# Fitting a minibinder to a DUF5615 domain

An exposed hydrophobic patch with charges at its rim poses a double problem: a binder must bury the oily side chains without stranding polar groups that were comfortable in water. Such a site, including the edge of a β-strand, lies on our target, a DUF5615 domain-containing protein from Oscillatoriales.

Target sequence: MSLNYLLDENVNPVYQIQLRRQAPDLVVRAVGDPATPPKGTQDPEILCWCEEYDFVLVTNNRKSMPVHLADHLTEGRHVPGIFILR

Starting binder, 91 residues: QPKIRILATFTVEIGGKEVRVVFRYDSGNDLYYIDLDDKFELYFSAKELERLAGVIDLEEEEEEEEEEELEEIARRIIESFQPLIEAFFLQ

Predicted starting complex, target first:
């Protein structure tokens, strides 16, 4: 079973291109794409979307995203994982 | 104050490059994460750890065997995310 990836609006679009090139059968979306959260959506709402559709979030927000994930999990929710660029 | 515990440290080869892996637990946030060369971090809960790596027996008391199991768990998680990791590391 392969993982689906949602790239945060602030992640360099070259990573989306590279990921699709490396694994062309993989589902890769970006915030702002059709049927994804629109640009400007707050992190807790993005995590809820990722939970609903079973997406791994790719982001460069290492300052606050671990706390948002912890809050999300404390509410009894889940996500497949979060990948943070340092 | 968050406490960060190192669960395992090892190296893997990704795209022909050696990558330092540090598997950590953040008890302040109750999150597990894998640090790759201090460049990327992959965060997940204990539930997602089980989901990604299979059944986890962290209650064993033998330190050497426990670290080997934790390393294997981290390797399985890295394999699950390998297309993503390769895309970022090969740049």

All structures and binding outcomes here are computer predictions, with nothing measured.

At the outset, binder strand 4 pairs with the target backbone at I82, I84 and R86, while binder helix 2 covers the patch around target F83. Each variant is made from, and compared with, the best design so far, called the incumbent. Target residues are labelled as such; all others are the binder's.

## N29→R + E48→M

Does N29→R + E48→M improve complementarity with the target? No, predicted binding is about the same. In its loop, R29 adds target P66 to its contact with A70. On helix 1, M48 lies against target V79 and P80, as glutamate did. The incumbent stays.

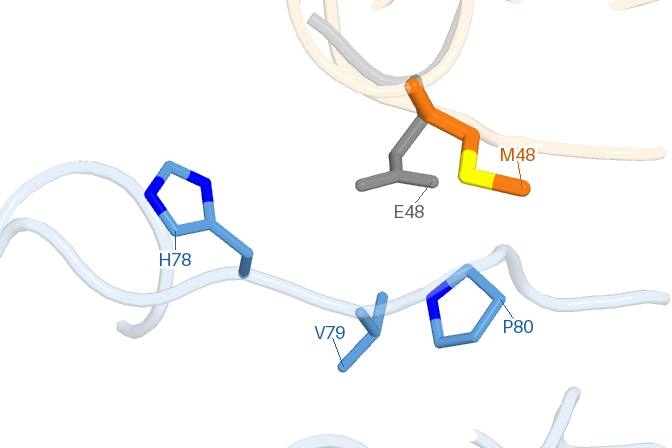
E48→M beside target H78, V79 and P80, with the old side chain gray, the new one orange and target residues blue. Here and below, any dashes link polar atoms that lie close in one sampled model; only those that persist from model to model count as bonds in the text.

## F40→L + F88→Y

Might F40→L + F88→Y be expected to bind more poorly? No; binding should be similar. L40 on strand 4 loses target L85, and Y88 on helix 2 loses target V58 and F83. New contacts from F81 and L84 may compensate, but the incumbent stands.

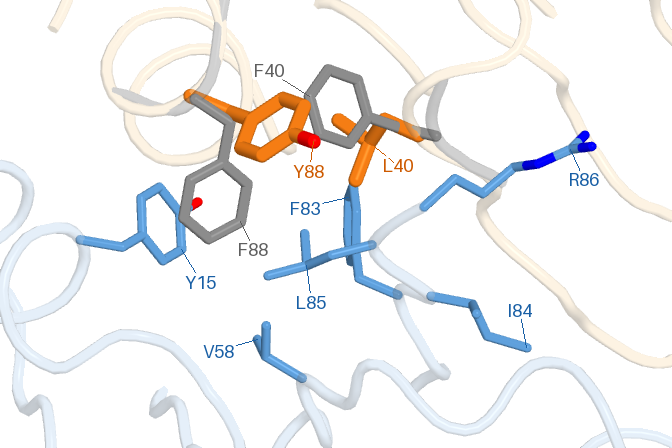
F40→L and F88→Y with target Y15, V58, F83 and L85.

## N29→D + D38→T + Y43→N

Does N29→D + D38→T + Y43→N bind more tightly than the incumbent? No; predicted binding is far weaker. D29 only grazes target A70, and T38 gives up a salt bridge to target R86. N43 keeps its strand pairing but no longer covers target P66 and I84, plausibly because asparagine is short and polar. Any of these losses could contribute.

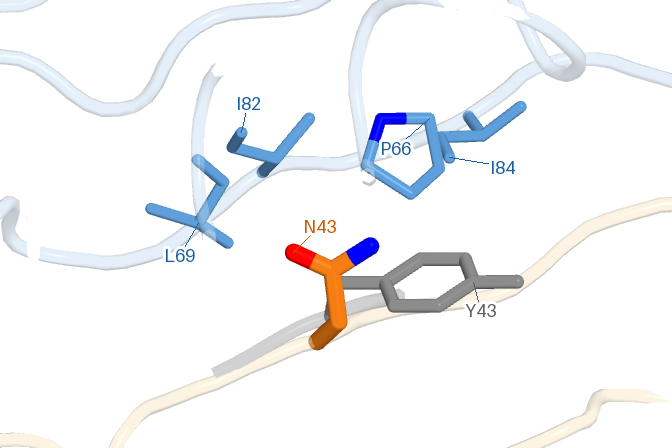
Y43→N with target P66, L69, I82 and I84.

## N29→D + E48→W

Is the fit improved by N29→D + E48→W? No, modelled binding worsens. W48 reaches target D54 as well as V79 and P80, but D29 leaves target A70, and L31 loses target P66. Both variants with D29 show that last loss, hinting that a carboxylate suits this nonpolar corner poorly.

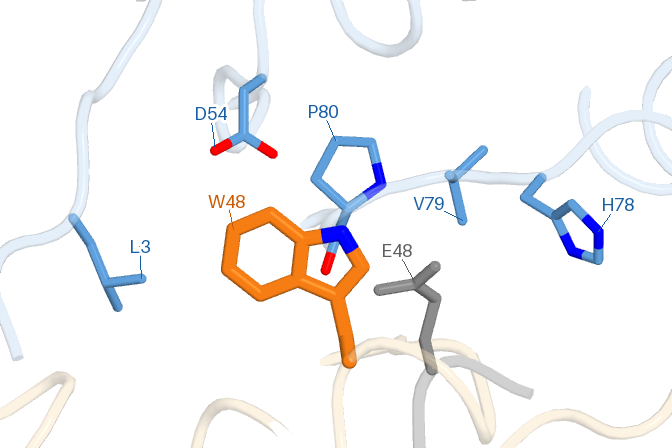
E48→W with target D54, V79 and P80.

## E41→L + F81→L

Should E41→L + F81→L weaken binding? Yes, poorer binding is expected. L41 on strand 4 keeps its backbone bond to target I84 but cannot form glutamate's salt bridge with target R86. On helix 2, L81 still touches target L3 and Y5 but loses V56. Either the lost charge or the lost ring could be responsible.

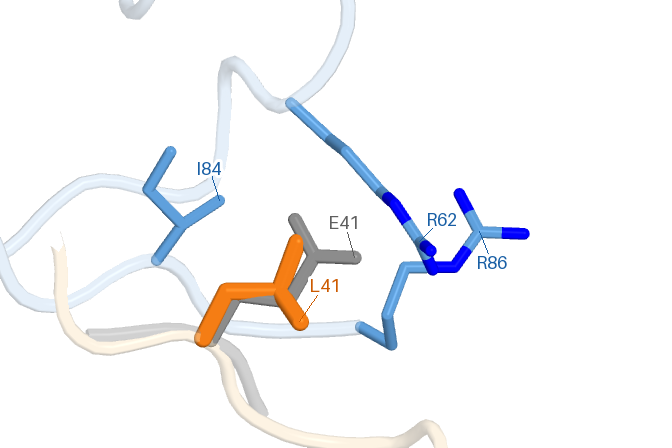
E41→L with target R62, I84 and R86.

## F40→H + Y43→L + E48→M

Does F40→H + Y43→L + E48→M outdo the incumbent? No, predicted binding is essentially unchanged. H40 retains the old packing and hydrogen-bonds to the backbone of target R86, although D35, K39 and E41 lose contacts there. L43 trades target I84 for L69, and M48 shifts toward target L73 and G81. Gains and losses may cancel.

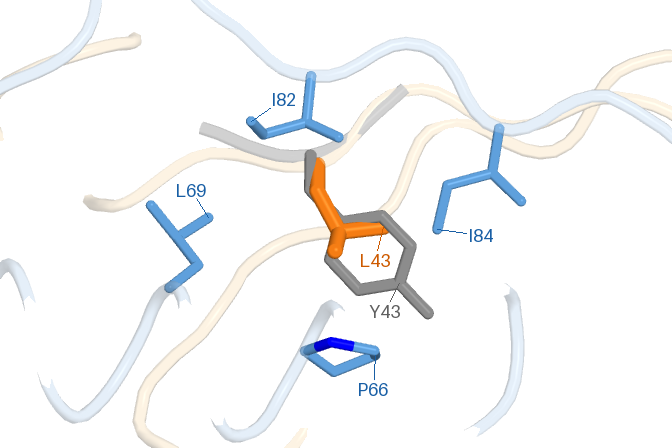
Y43→L with target P66, L69, I82 and I84.

## E41→L + Y43→E + F88→Y

Does E41→L + Y43→E + F88→Y make a better interface? No, computed binding worsens. L41 again forfeits the salt bridge, and E43 sets a charge against target L69 and I84, where shedding water is probably costly. Y88 loses target V58 and F83 while hydrogen-bonding to the backbone of target R86.

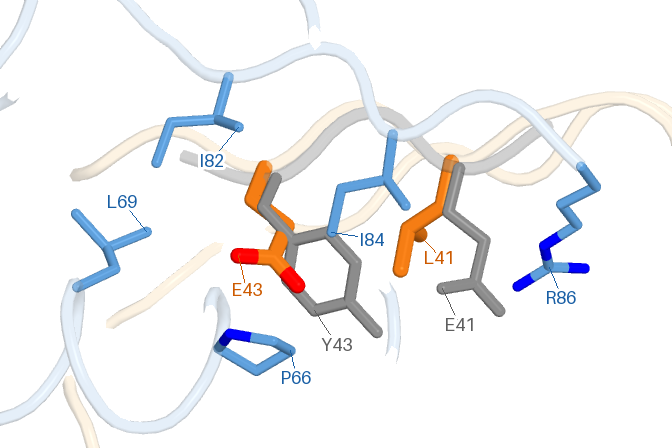
Y43→E and E41→L with target P66, L69, I84 and R86.

## L31→A + L42→K

Might L31→A + L42→K bind more poorly? Yes, far poorer binding is expected. Alanine on strand 3 is too short to reach target P66 and L69 as leucine did. K42 on strand 4 still touches target F83 but brings a charge to the hydrophobic patch. Both changes plausibly hurt.

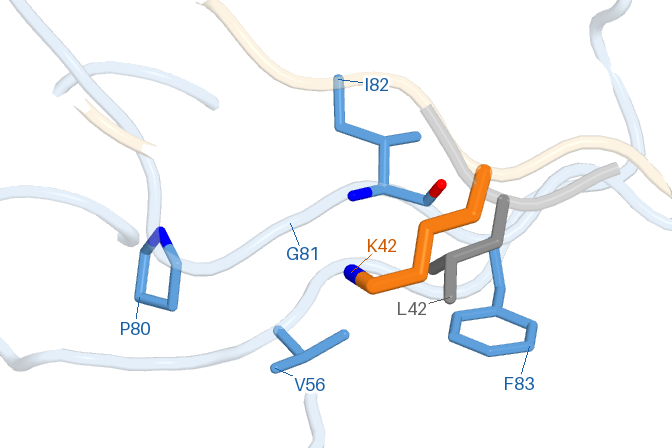
L42→K with target V56, P80 and F83.

## L42→I + Y43→L + S45→D

Does L42→I + Y43→L + S45→D bind more tightly? Yes, tighter binding is predicted, and it becomes the incumbent. I42 stays on target F83, and its branched side chain generally suits strands. L43 adds target L69 and I82 to the P66 and I84 that tyrosine covered. The loop residue D45 touches target L73, as serine did. Broader packing may help, but L43 brought no gain with other partners, so it cannot take sole credit.

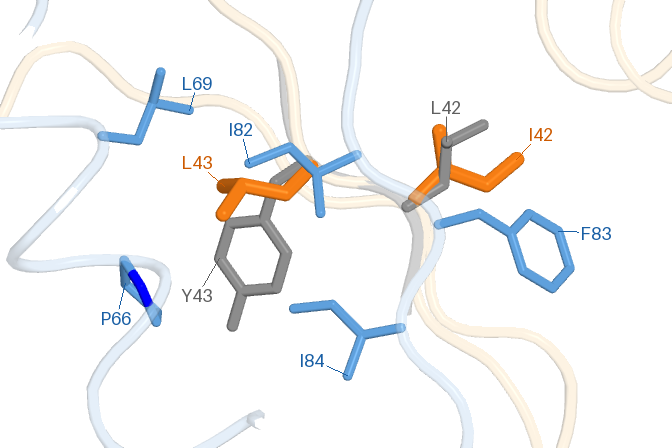
L42→I and Y43→L with target P66, L69, I82, F83 and I84.

## E41→R + P83→R

Does E41→R + P83→R improve complementarity? No, predicted binding barely changes. In the current incumbent, E41 pairs with target R62, so R41 turns a salt bridge into a meeting of like charges. On helix 2, R83 keeps proline's contact with target L26 and gains a salt bridge to target D25, perhaps offsetting the repulsion. Neither mutation is kept.

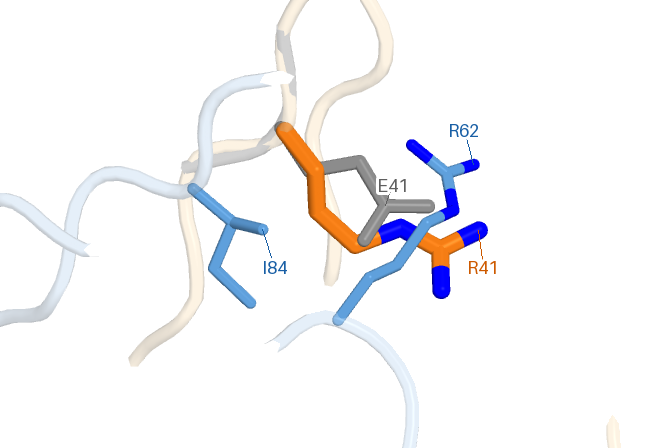
E41→R with target R62 and I84.

## F40→W + A87→H

Would F40→W + A87→H be expected to bind less well? Yes, it should. W40 covers the same target F83 and L85 as phenylalanine. On helix 2, where alanine touched target L19 and Q22, H87 adds target Q18 and a hydrogen bond to Q22. These contacts do not explain the decline.

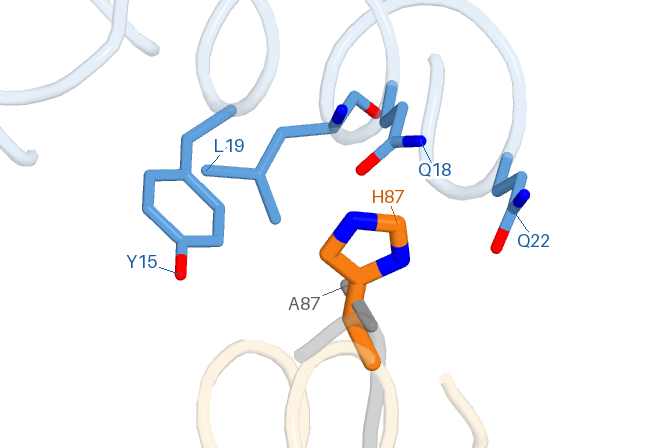
A87→H with target Q18, L19 and Q22.

## L52→M + F81→V

Is L52→M + F81→V a tighter binder than the incumbent? No; modelled binding is weaker. L52 on helix 1 only brushed target M1 and L3, and methionine makes no lasting contact. V81 touches target F83 but abandons target L3, Y5 and V56. As with leucine here, the result suggests that a ring fills this space better.

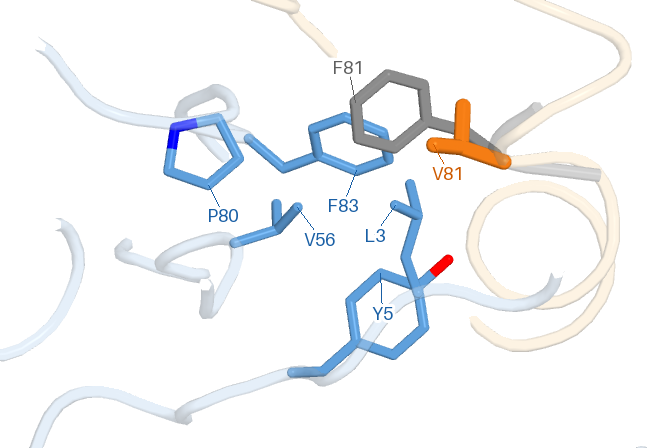
F81→V with target L3, Y5, V56 and F83.

## K47→Q + F81→Y

Does K47→Q + F81→Y improve the fit? Yes, predicted binding improves, and both mutations enter the incumbent. On helix 1, Q47 adds a hydrogen bond to target H78, which lysine merely leaned on. Y81 preserves the ring's contacts with target L3, Y5 and V56 and adds target F83. Either could supply the gain.

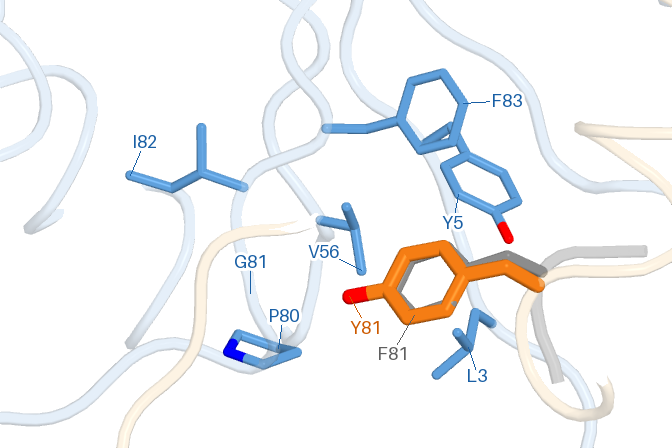
F81→Y with target L3, Y5, V56 and F83.

## Q47→R + E48→M

Might Q47→R + E48→M bind more poorly? Yes, weaker binding is expected. Q47 and E48 both hydrogen-bond to target H78 in the incumbent, and their replacements only rest against it. M48 appeared earlier without a net cost, so the likely trouble is R47 or losing both bonds at once.

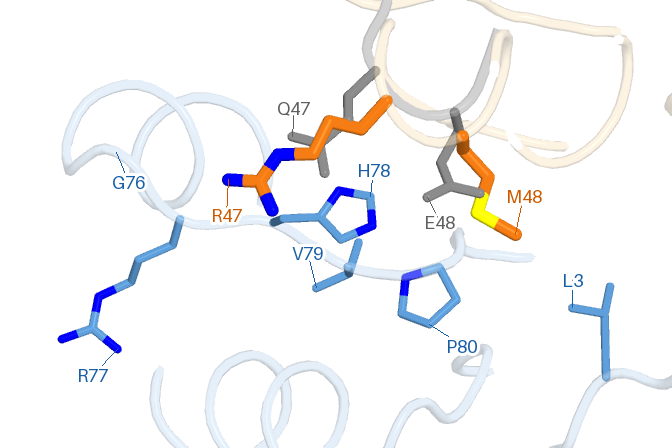
Q47→R and E48→M with target H78, V79 and P80.

## L31→F + K39→E

Does L31→F + K39→E bind more tightly than the incumbent? Yes, the prediction is for tighter binding, and the pair is carried forward. F31 spreads along a target helix, adding A70 and L73 to P66 and L69. E39 keeps the backbone bond to target R86, and its negative charge may suit that arginine, though no salt bridge appears. D45 also gains a hydrogen bond to the backbone of target V79. The larger ring is a plausible cause, but is never tested alone.

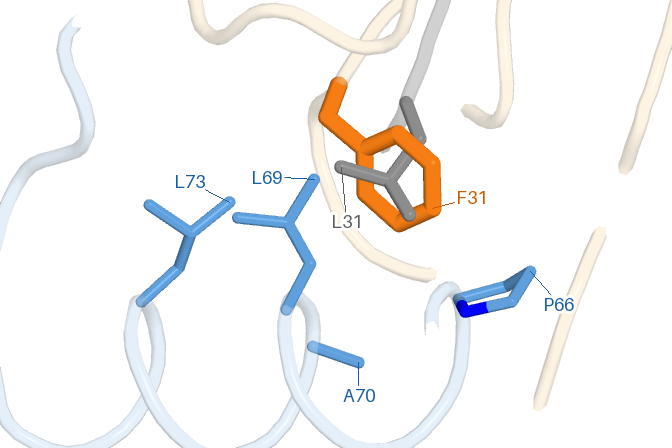
L31→F with target P66, L69, A70 and L73.

## N29→R + F40→H

Does N29→R + F40→H improve complementarity? No, computed binding is about the same, and the incumbent stays. R29 touches target A70, as asparagine did. H40 still covers target F83 and L85 and again hydrogen-bonds to the backbone of target R86, with no evident net benefit.

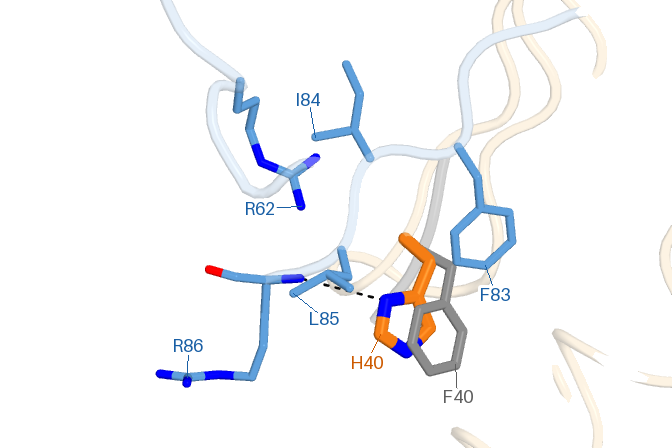
F40→H with target F83, L85 and R86.

## What this target asks of a binder

The best design carries L31→F + K39→E + L42→I + Y43→L + S45→D + K47→Q + F81→Y. It is predicted to bind far better than the start, with a confidently modelled interface.

Final binder: QPKIRILATFTVEIGGKEVRVVFRYDSGNDFYYIDLDDEFEILFDAQELERLAGVIDLEEEEEEEEEEELEEIARRIIESYQPLIEAFFLQ

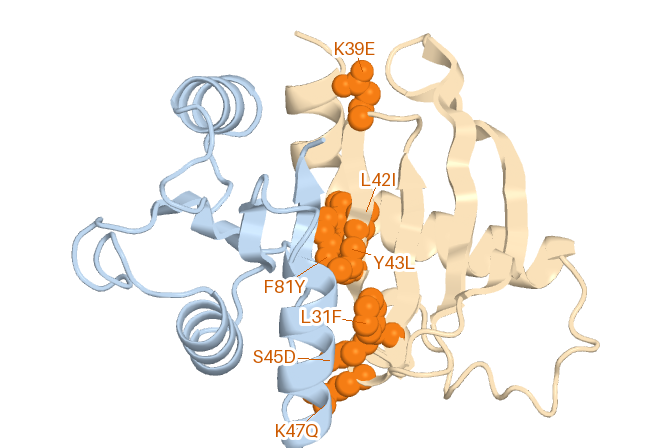
The final complex, with the target pale blue, the binder pale orange and side chains that differ from the start as orange spheres.

The predictions favor a strand paired with the target backbone through binder positions 39, 41 and 43, with hydrophobic cover on both sides. On one side, F31 and L43 cover target P66, L69 and their neighbors. On the other, F40, I42, Y81, L84, I85 and F88 surround target F83, with a ring preferred at 81. Position 40 also accepts leucine or histidine in the combinations tried.

At the rim, they favor polar partners: E41 for a target arginine, and D45 and Q47 beside target H78. Since mutations always came in groups, each preference is an inference. On that basis, avoid shrinking binder positions 31 or 81, placing lysine at 42, asparagine or glutamate at 43, aspartate at 29 or leucine at 41, and enlarging 40 and 87 together.